# Side-chain edits in a minibinder against RimO

The target was the MTTase N-terminal domain of the ribosomal protein uS12 methylthiotransferase RimO from Clostridium botulinum: IKVALVSLGCDKNRIDSELMLYKLNEEAELVKNPKEAQVIIVNTCGFIETAKEESINTILQMASYKKTHNCKVLVVTGCLTQRYKGELKELIPEMDIMLGVNDYDKLLESIKVFLK

The starting design was a 67-residue minibinder: SLREIDRFLRRFEPTAIRLFRQGMSPRGIYLIAKSLFFKRFPDPTEEMFDHFVFNAKRMLLLIFMNN

Co-folded model of the target and the binder:
């Protein structure tokens, strides 16, 4: 199973993303290109307007990969997701898993449940 | 063309903001935009429709997140 992680916006998100990749590498094949992945993880940032826009664009692009490429599970996490969960889910039902900023341990198990 | 869809959405944006301020849900505003899109472009290609969907949802999410 190929997993891609897209980290957006800030140094905290980059550090969190490196920890996620470390744990995932034990269970899955990590790929850099989300077009090749069956599981795509987007770690969002929402502190400023440009970060909100970048996060929205990325989520929408990855959601389209469920139709046009190989994505089967779309995971969205981070502070934008925590704050705007309802609006995001209402307009982007393709998001399968939405997690808050402190839910690392739940991430791997949630993905395993979707995969079997 | 895709450029005509971008122009359509720019023209719709003030209406979307007004509807948001009146309390309409994100999905409600999206459905109005979709209805008007098909009136303007009655036989869109899949590429045209996908372009509309991406950019309409982006516009609405930004409206809701910045207001």
């Amino acid at each position: 199973i190929k997993v891609a992680l897209v980290s957006l916006g800030c140094d905290k998100n980059r550090i969190d993303s490196e920890l996620m990749l470390y744990k995932l590498n034990e269970e899955a094949e990590l790929v850099k290109n989300p077009k090749e992945a069956q599981v795509i993880i987007v770690n969002t940032c929402g502190f400023i307007e440009t970060a909100k826009e970048e996060s929205i664009n990325t989520i929408l692009q990855m959601a389209s990969y469920k139709k046009t490429h190989n994505c089967k599970v779309l995971v969205v996490t981070g502070c934008l997701t925590q704050r705007y969960k309802g609006e995001l889910k209402e307009l982007i039902p393709e998001m399968d898993i939405m997690l808050g900023v402190n839910d690392y341990d739940k991430l791997l198990e949630s993905i395993k449940v979707f995969l079997k | 063309s895709l450029r005509e869809i971008d122009r359509f959405l720019r023209r719709f944006e003030p209406t979307a903001i007004r509807l948001f301020r009146q309390g309409m849900s994100p999905r409600g505003i999206y459905l109005i935009a979709k209805s008007l899109f098909f009136k303007r472009f009655p036989d869109p290609t899949e590429e045209m429709f996908d372009h509309f969907v991406f950019n309409a949802k982006r516009m609405l999410l930004l409206i809701f997140m910045n207001n």

The site was largely helical, with hydrophobic target residues I56, L60, L80, Y84, L88, L91 and I92 lying among glutamates and lysines. The binder faced it with helix 3 and the beginning of helix 2. However plausible, all structures and binding effects described here were computed, not measured. Each step edited the incumbent, the best design at that point, and was judged against it.

## Helix 3 and the beginning of helix 2

Step 1 combined S25→H, E46→Q and R58→L, and predicted affinity decreased. H25 gained a hydrogen bond to target E90, but binder P26 and R27 lost their contacts with that glutamate. Neutral Q46 gave up the salt bridge to target K67, while L58 still rested against target I56. The losses may have outweighed the new bond.

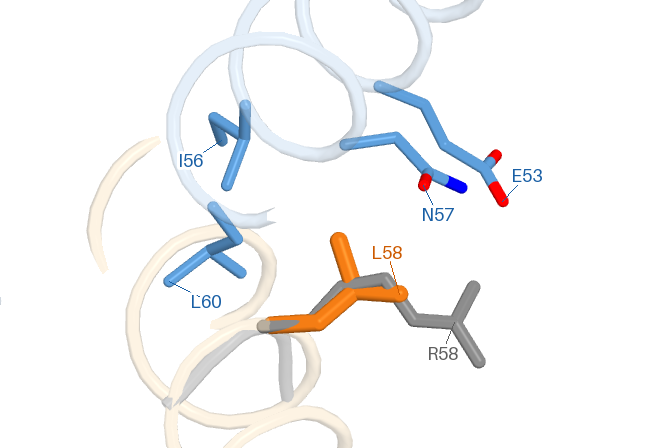
R58→L is shown near target I56 and N57, with the old side chain gray, the new one orange and target residues blue. The close-ups each come from a single predicted structure, whose polar contacts are dashed; the text goes by what most predictions agree on, which may be fewer bonds.

In step 2, P26→V, K57→W and L61→I were strongly disfavored by the calculation. All three original residues had touched target L91, with K57 bonding to its backbone and L61 also reaching target I56, E87, L88 and I92. No reliable complex emerged, so a poor fit of the bulky or β-branched replacements remained conjecture.

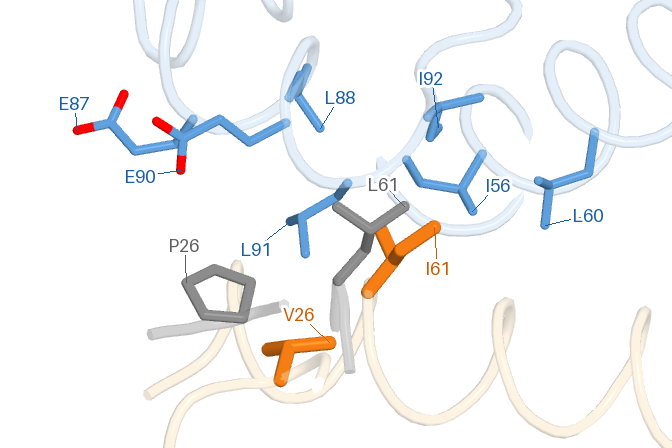
L61→I and P26→V are shown with target I56, E87 and L91.

Step 3 introduced P26→Y and R27→W into helix 2, and predicted affinity fell sharply. Proline had fitted against target E87, E90 and L91, while R27 made a backbone hydrogen bond to target E90. The variant could not be placed with confidence, perhaps because two large rings crowded this close approach.

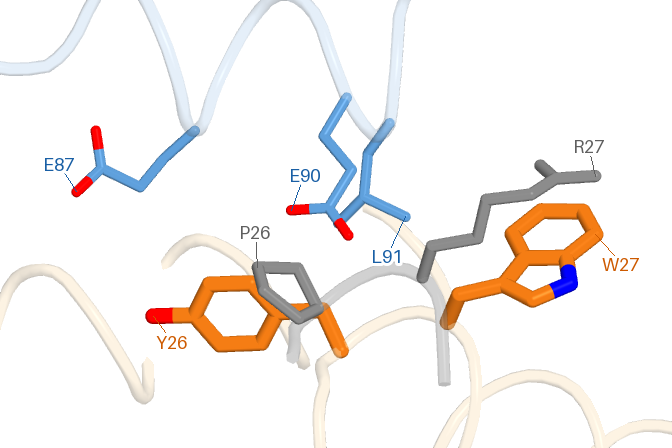
P26→Y and R27→W appear beside target E87, E90 and L91.

R27→A and L62→M, in step 4, left predicted affinity essentially unchanged and were not retained. A27 lay against target E90 without the earlier hydrogen bond. The longer M62 kept leucine's contacts with target E53 and I56 and also reached target E49, while binder M65 lost its backbone bond to target Y84. Gains and losses may have cancelled.

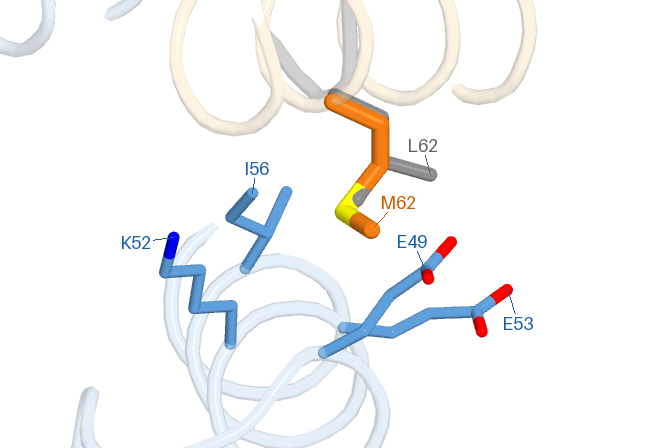
L62→M is shown with target E49, E53 and I56.

Step 5 paired F54→N with L61→A on helix 3, which the calculation disfavored. Phenylalanine had covered target L60 and Q61, whereas asparagine only grazed the former. Of leucine's broad contacts, alanine kept only target I56. Reduced hydrophobic burial was a likely cause, although neither edit was tested alone.

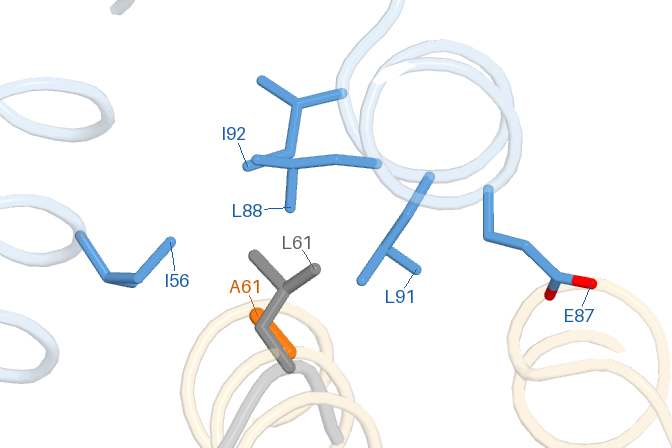
L61→A is shown among target I56, L88, L91 and I92.

With Y30→F and M65→E in step 6, predicted affinity decreased greatly. Y30 had touched target L91, and M65, near the end of helix 3, had nestled among target I56, L80, Y84 and L88. No dependable pose was found, but burying a carboxylate in those nonpolar surroundings seemed costlier than removing a hydroxyl.

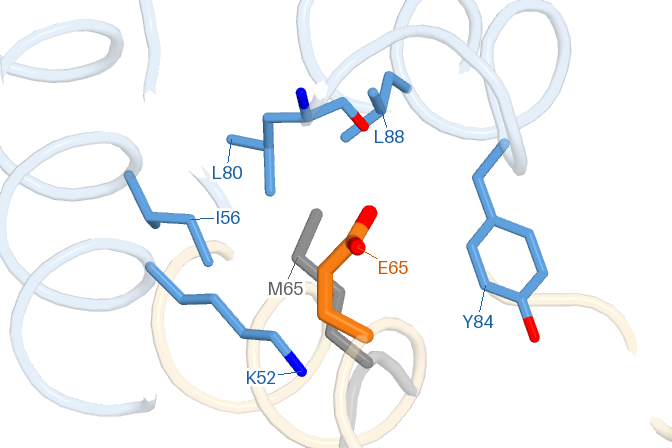
M65→E is shown among target I56, L80, Y84 and L88.

Step 7, comprising F54→I, L61→G and N66→H, was also heavily disfavored in the calculation. The edits replaced the ring against target L60, the leucine in the hydrophobic patch and the asparagine bonded to target E49. The new arrangement was uncertain, although glycine could have both emptied the patch and loosened helix 3.

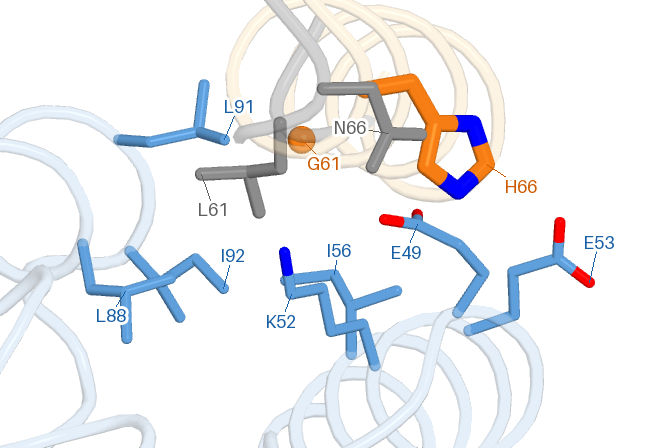
L61→G and N66→H appear with target E49, I56 and L91.

P26→T, F54→D and L60→K produced a large decrease in predicted affinity in step 8. P26 and F54 had lain against target L91 and L60, respectively, while the binder's own L60 only brushed target L91. Polar replacements probably suited these leucines poorly, but no trustworthy pose was available to confirm it.

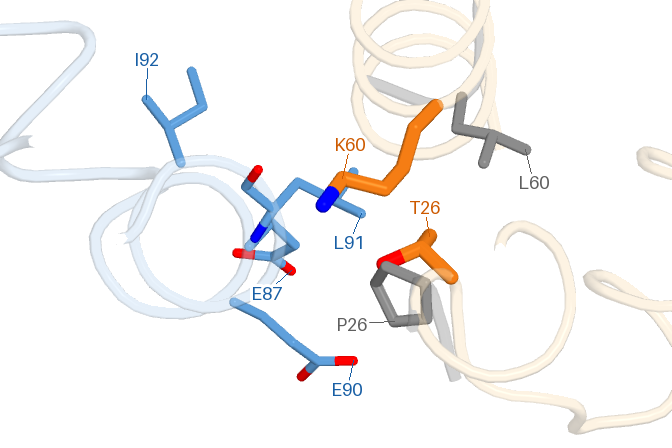
P26→T and L60→K are overlaid on the earlier design's pose near target E87, E90 and L91.

Step 9 tried P26→R, F64→W and N66→I, and the calculation disfavored them. R26 preserved proline's contacts and added a backbone hydrogen bond to target E90. At the end of helix 3, however, W64 lost contact with target E87, and nonpolar I66 lost the bond to target E49. Binder Y30 also left target L91. These losses plausibly dominated, and the starting design remained the incumbent.

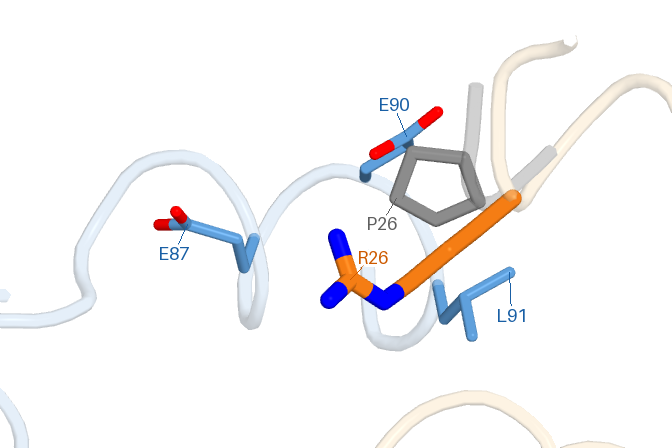
P26→R is shown against target E87, E90 and L91.

## The target loop and the binder's surrounding framework

In step 10, F38→L and K57→R increased predicted affinity, giving a new incumbent. Like lysine, R57 lay against target L60 and bonded to the backbone of target L91. It no longer packed against that residue, although binder L60 now did, and its far-reaching guanidinium formed a salt bridge with E94 in the target loop. The bridge was an attractive explanation, but position 38, off the interface in helix 2, could also have contributed.

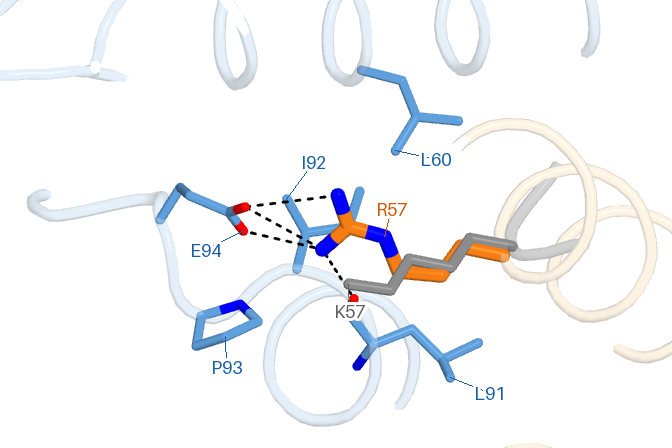
K57→R is shown with target L60, L91 and E94.

Step 11 made L31→R and K34→L in helix 2; predicted affinity rose again, and both were carried forward. Neither position steadily touched the target before or after, so the contacts did not explain the gain.

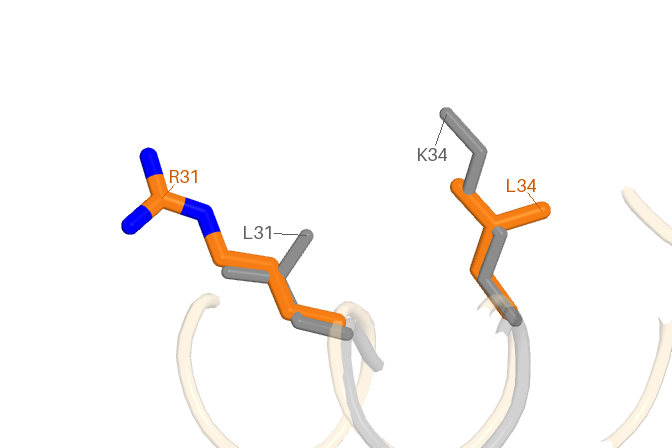
L31→R and K34→L are shown, with no target residue near enough to draw.

The calculation was indifferent to I29→V and K39→R in step 12, and the incumbent stayed. Both were conservative helix 2 edits without lasting target contacts. Elsewhere, binder P26 slipped from target E90 and binder L60 from target L91, at no evident cost.

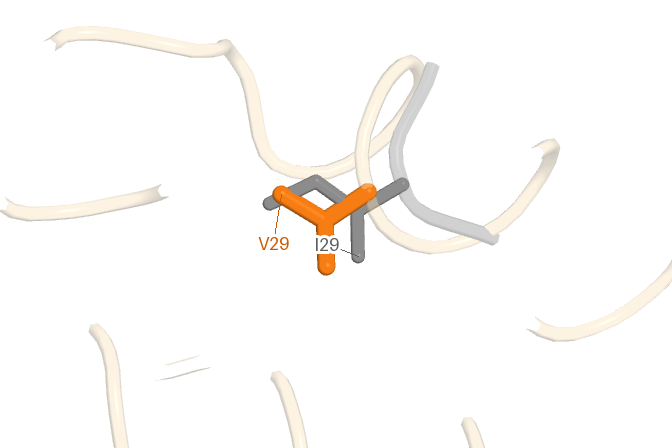
I29→V is shown, with no target residue within drawing range.

F20→K, P44→H and F49→Y were favored by the calculation in step 13 and entered the incumbent. They lay in helix 1, a loop and helix 3, respectively, with no persistent target contact in either form. Greater polarity may have suited the binder's own surface, but the interface offered no explanation.

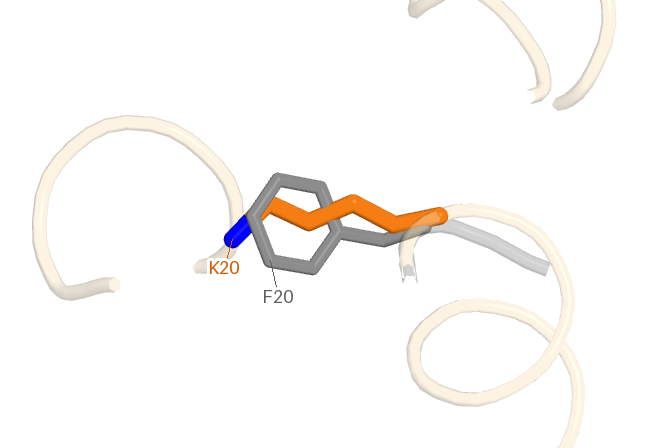
F20→K is shown, with no target residue close by.

## The hydrophobic patch and its rim

Step 14 applied R57→M and L61→A, and predicted affinity dropped steeply. Methionine could not reproduce arginine's bonds to target E94 and the target L91 backbone, and alanine lacked leucine's reach into the patch. No pose was assured. L61→A had cost less in the combination of step 5, suggesting that losing the polar bonds added to the penalty, though the backgrounds differed.

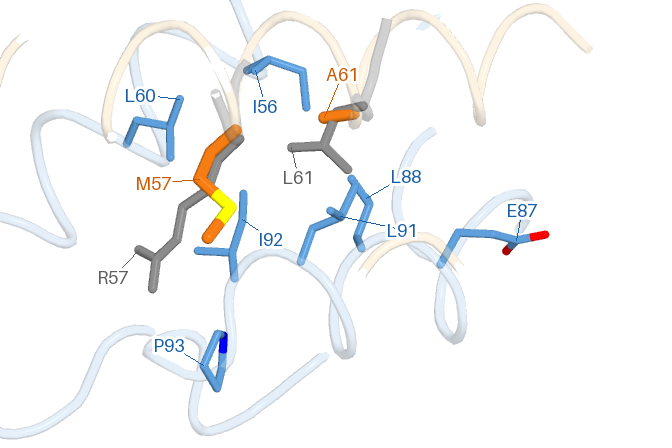
L61→A and R57→M appear with target I56, L60, L91 and I92.

After Y30→F and R58→Y in step 15, predicted affinity held about level, and neither was kept. F30 still touched target L91, suggesting that the hydroxyl was dispensable and that M65→E had driven the decrease in step 6. R58, which in this incumbent hydrogen-bonded to target N57, gave way to a ring lying across target I56, N57 and L60, apparently an even exchange.

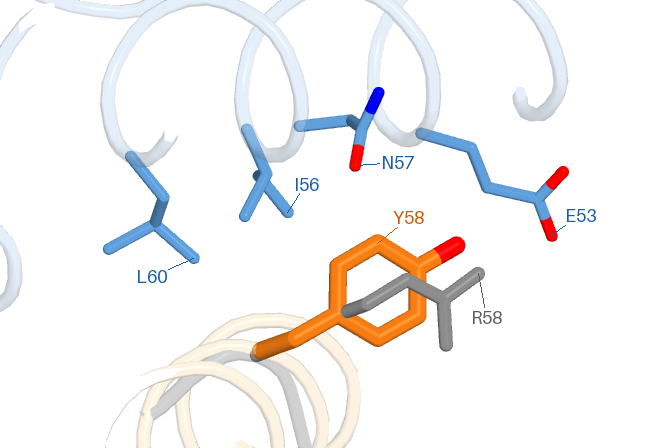
R58→Y is shown beside target I56, N57 and L60.

Step 16 placed R27→H and Y30→M in helix 2 and lowered predicted affinity. H27 kept both the backbone bond and the packing with target E90, and M30 still met target L91, so the contacts left the result unexplained. Arginine's charge near the acidic surface, or a ring at position 30, may have mattered.

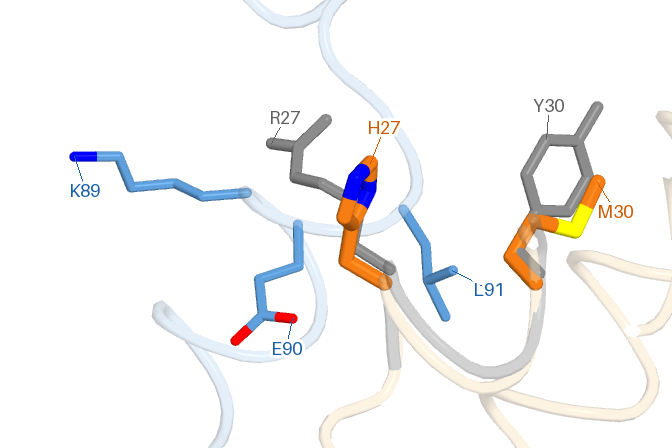
R27→H and Y30→M appear with target K89, E90 and L91.

In step 17, R58→A and L62→V made no appreciable difference to predicted affinity, and the incumbent stood. A58 lost the hydrogen bond to target N57, and V62 only skimmed target E53 and I56, where leucine had packed. These rim contacts therefore appeared to contribute little.

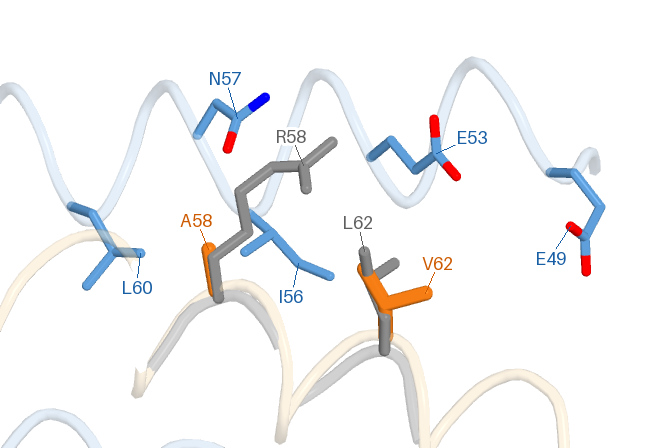
R58→A and L62→V are shown with target E53, I56 and N57.

## The interface as a whole

The best design was the incumbent from step 13: SLREIDRFLRRFEPTAIRLKRQGMSPRGIYRIALSLFLKRFPDHTEEMYDHFVFNARRMLLLIFMNN

It carried F20→K, L31→R, K34→L, F38→L, P44→H, F49→Y and K57→R. Its interface was confidently modelled, and the calculation favored it far above the start, although only R57 among the edited residues steadily touched the target.

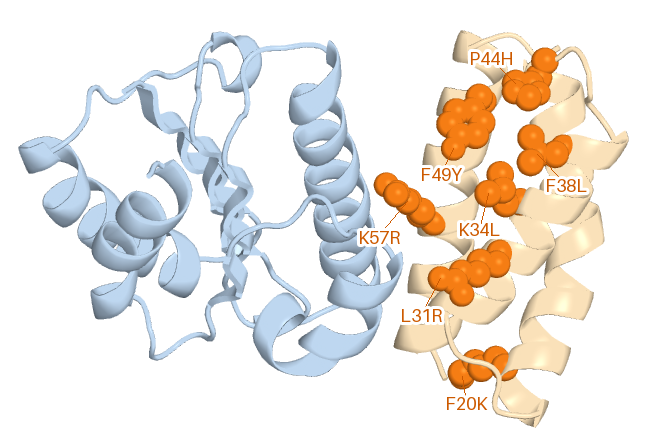
The final complex shows the target in pale blue and the binder in pale orange, with side chains differing from the start as orange spheres.

Insofar as combined edits could reveal it, the predictions favored substantial nonpolar side chains on helix 3: L61 and M65 in the patch around target I56 and L88, and F54 against target L60. Around these, they favored arginine at 57 reaching target E94, and retained acidic E46 and D50 facing target K67, F64 against target E87, and polar N66 bonding to target E49 and K52. On helix 2, compact P26, R27 and an aromatic residue at 30 suited target E90 and L91. Binder positions 58 and 62 tolerated varied side chains. The combinations to avoid, by these predictions, were those that shrank L61, put charge at 54 or 65, or placed large rings at 26 and 27.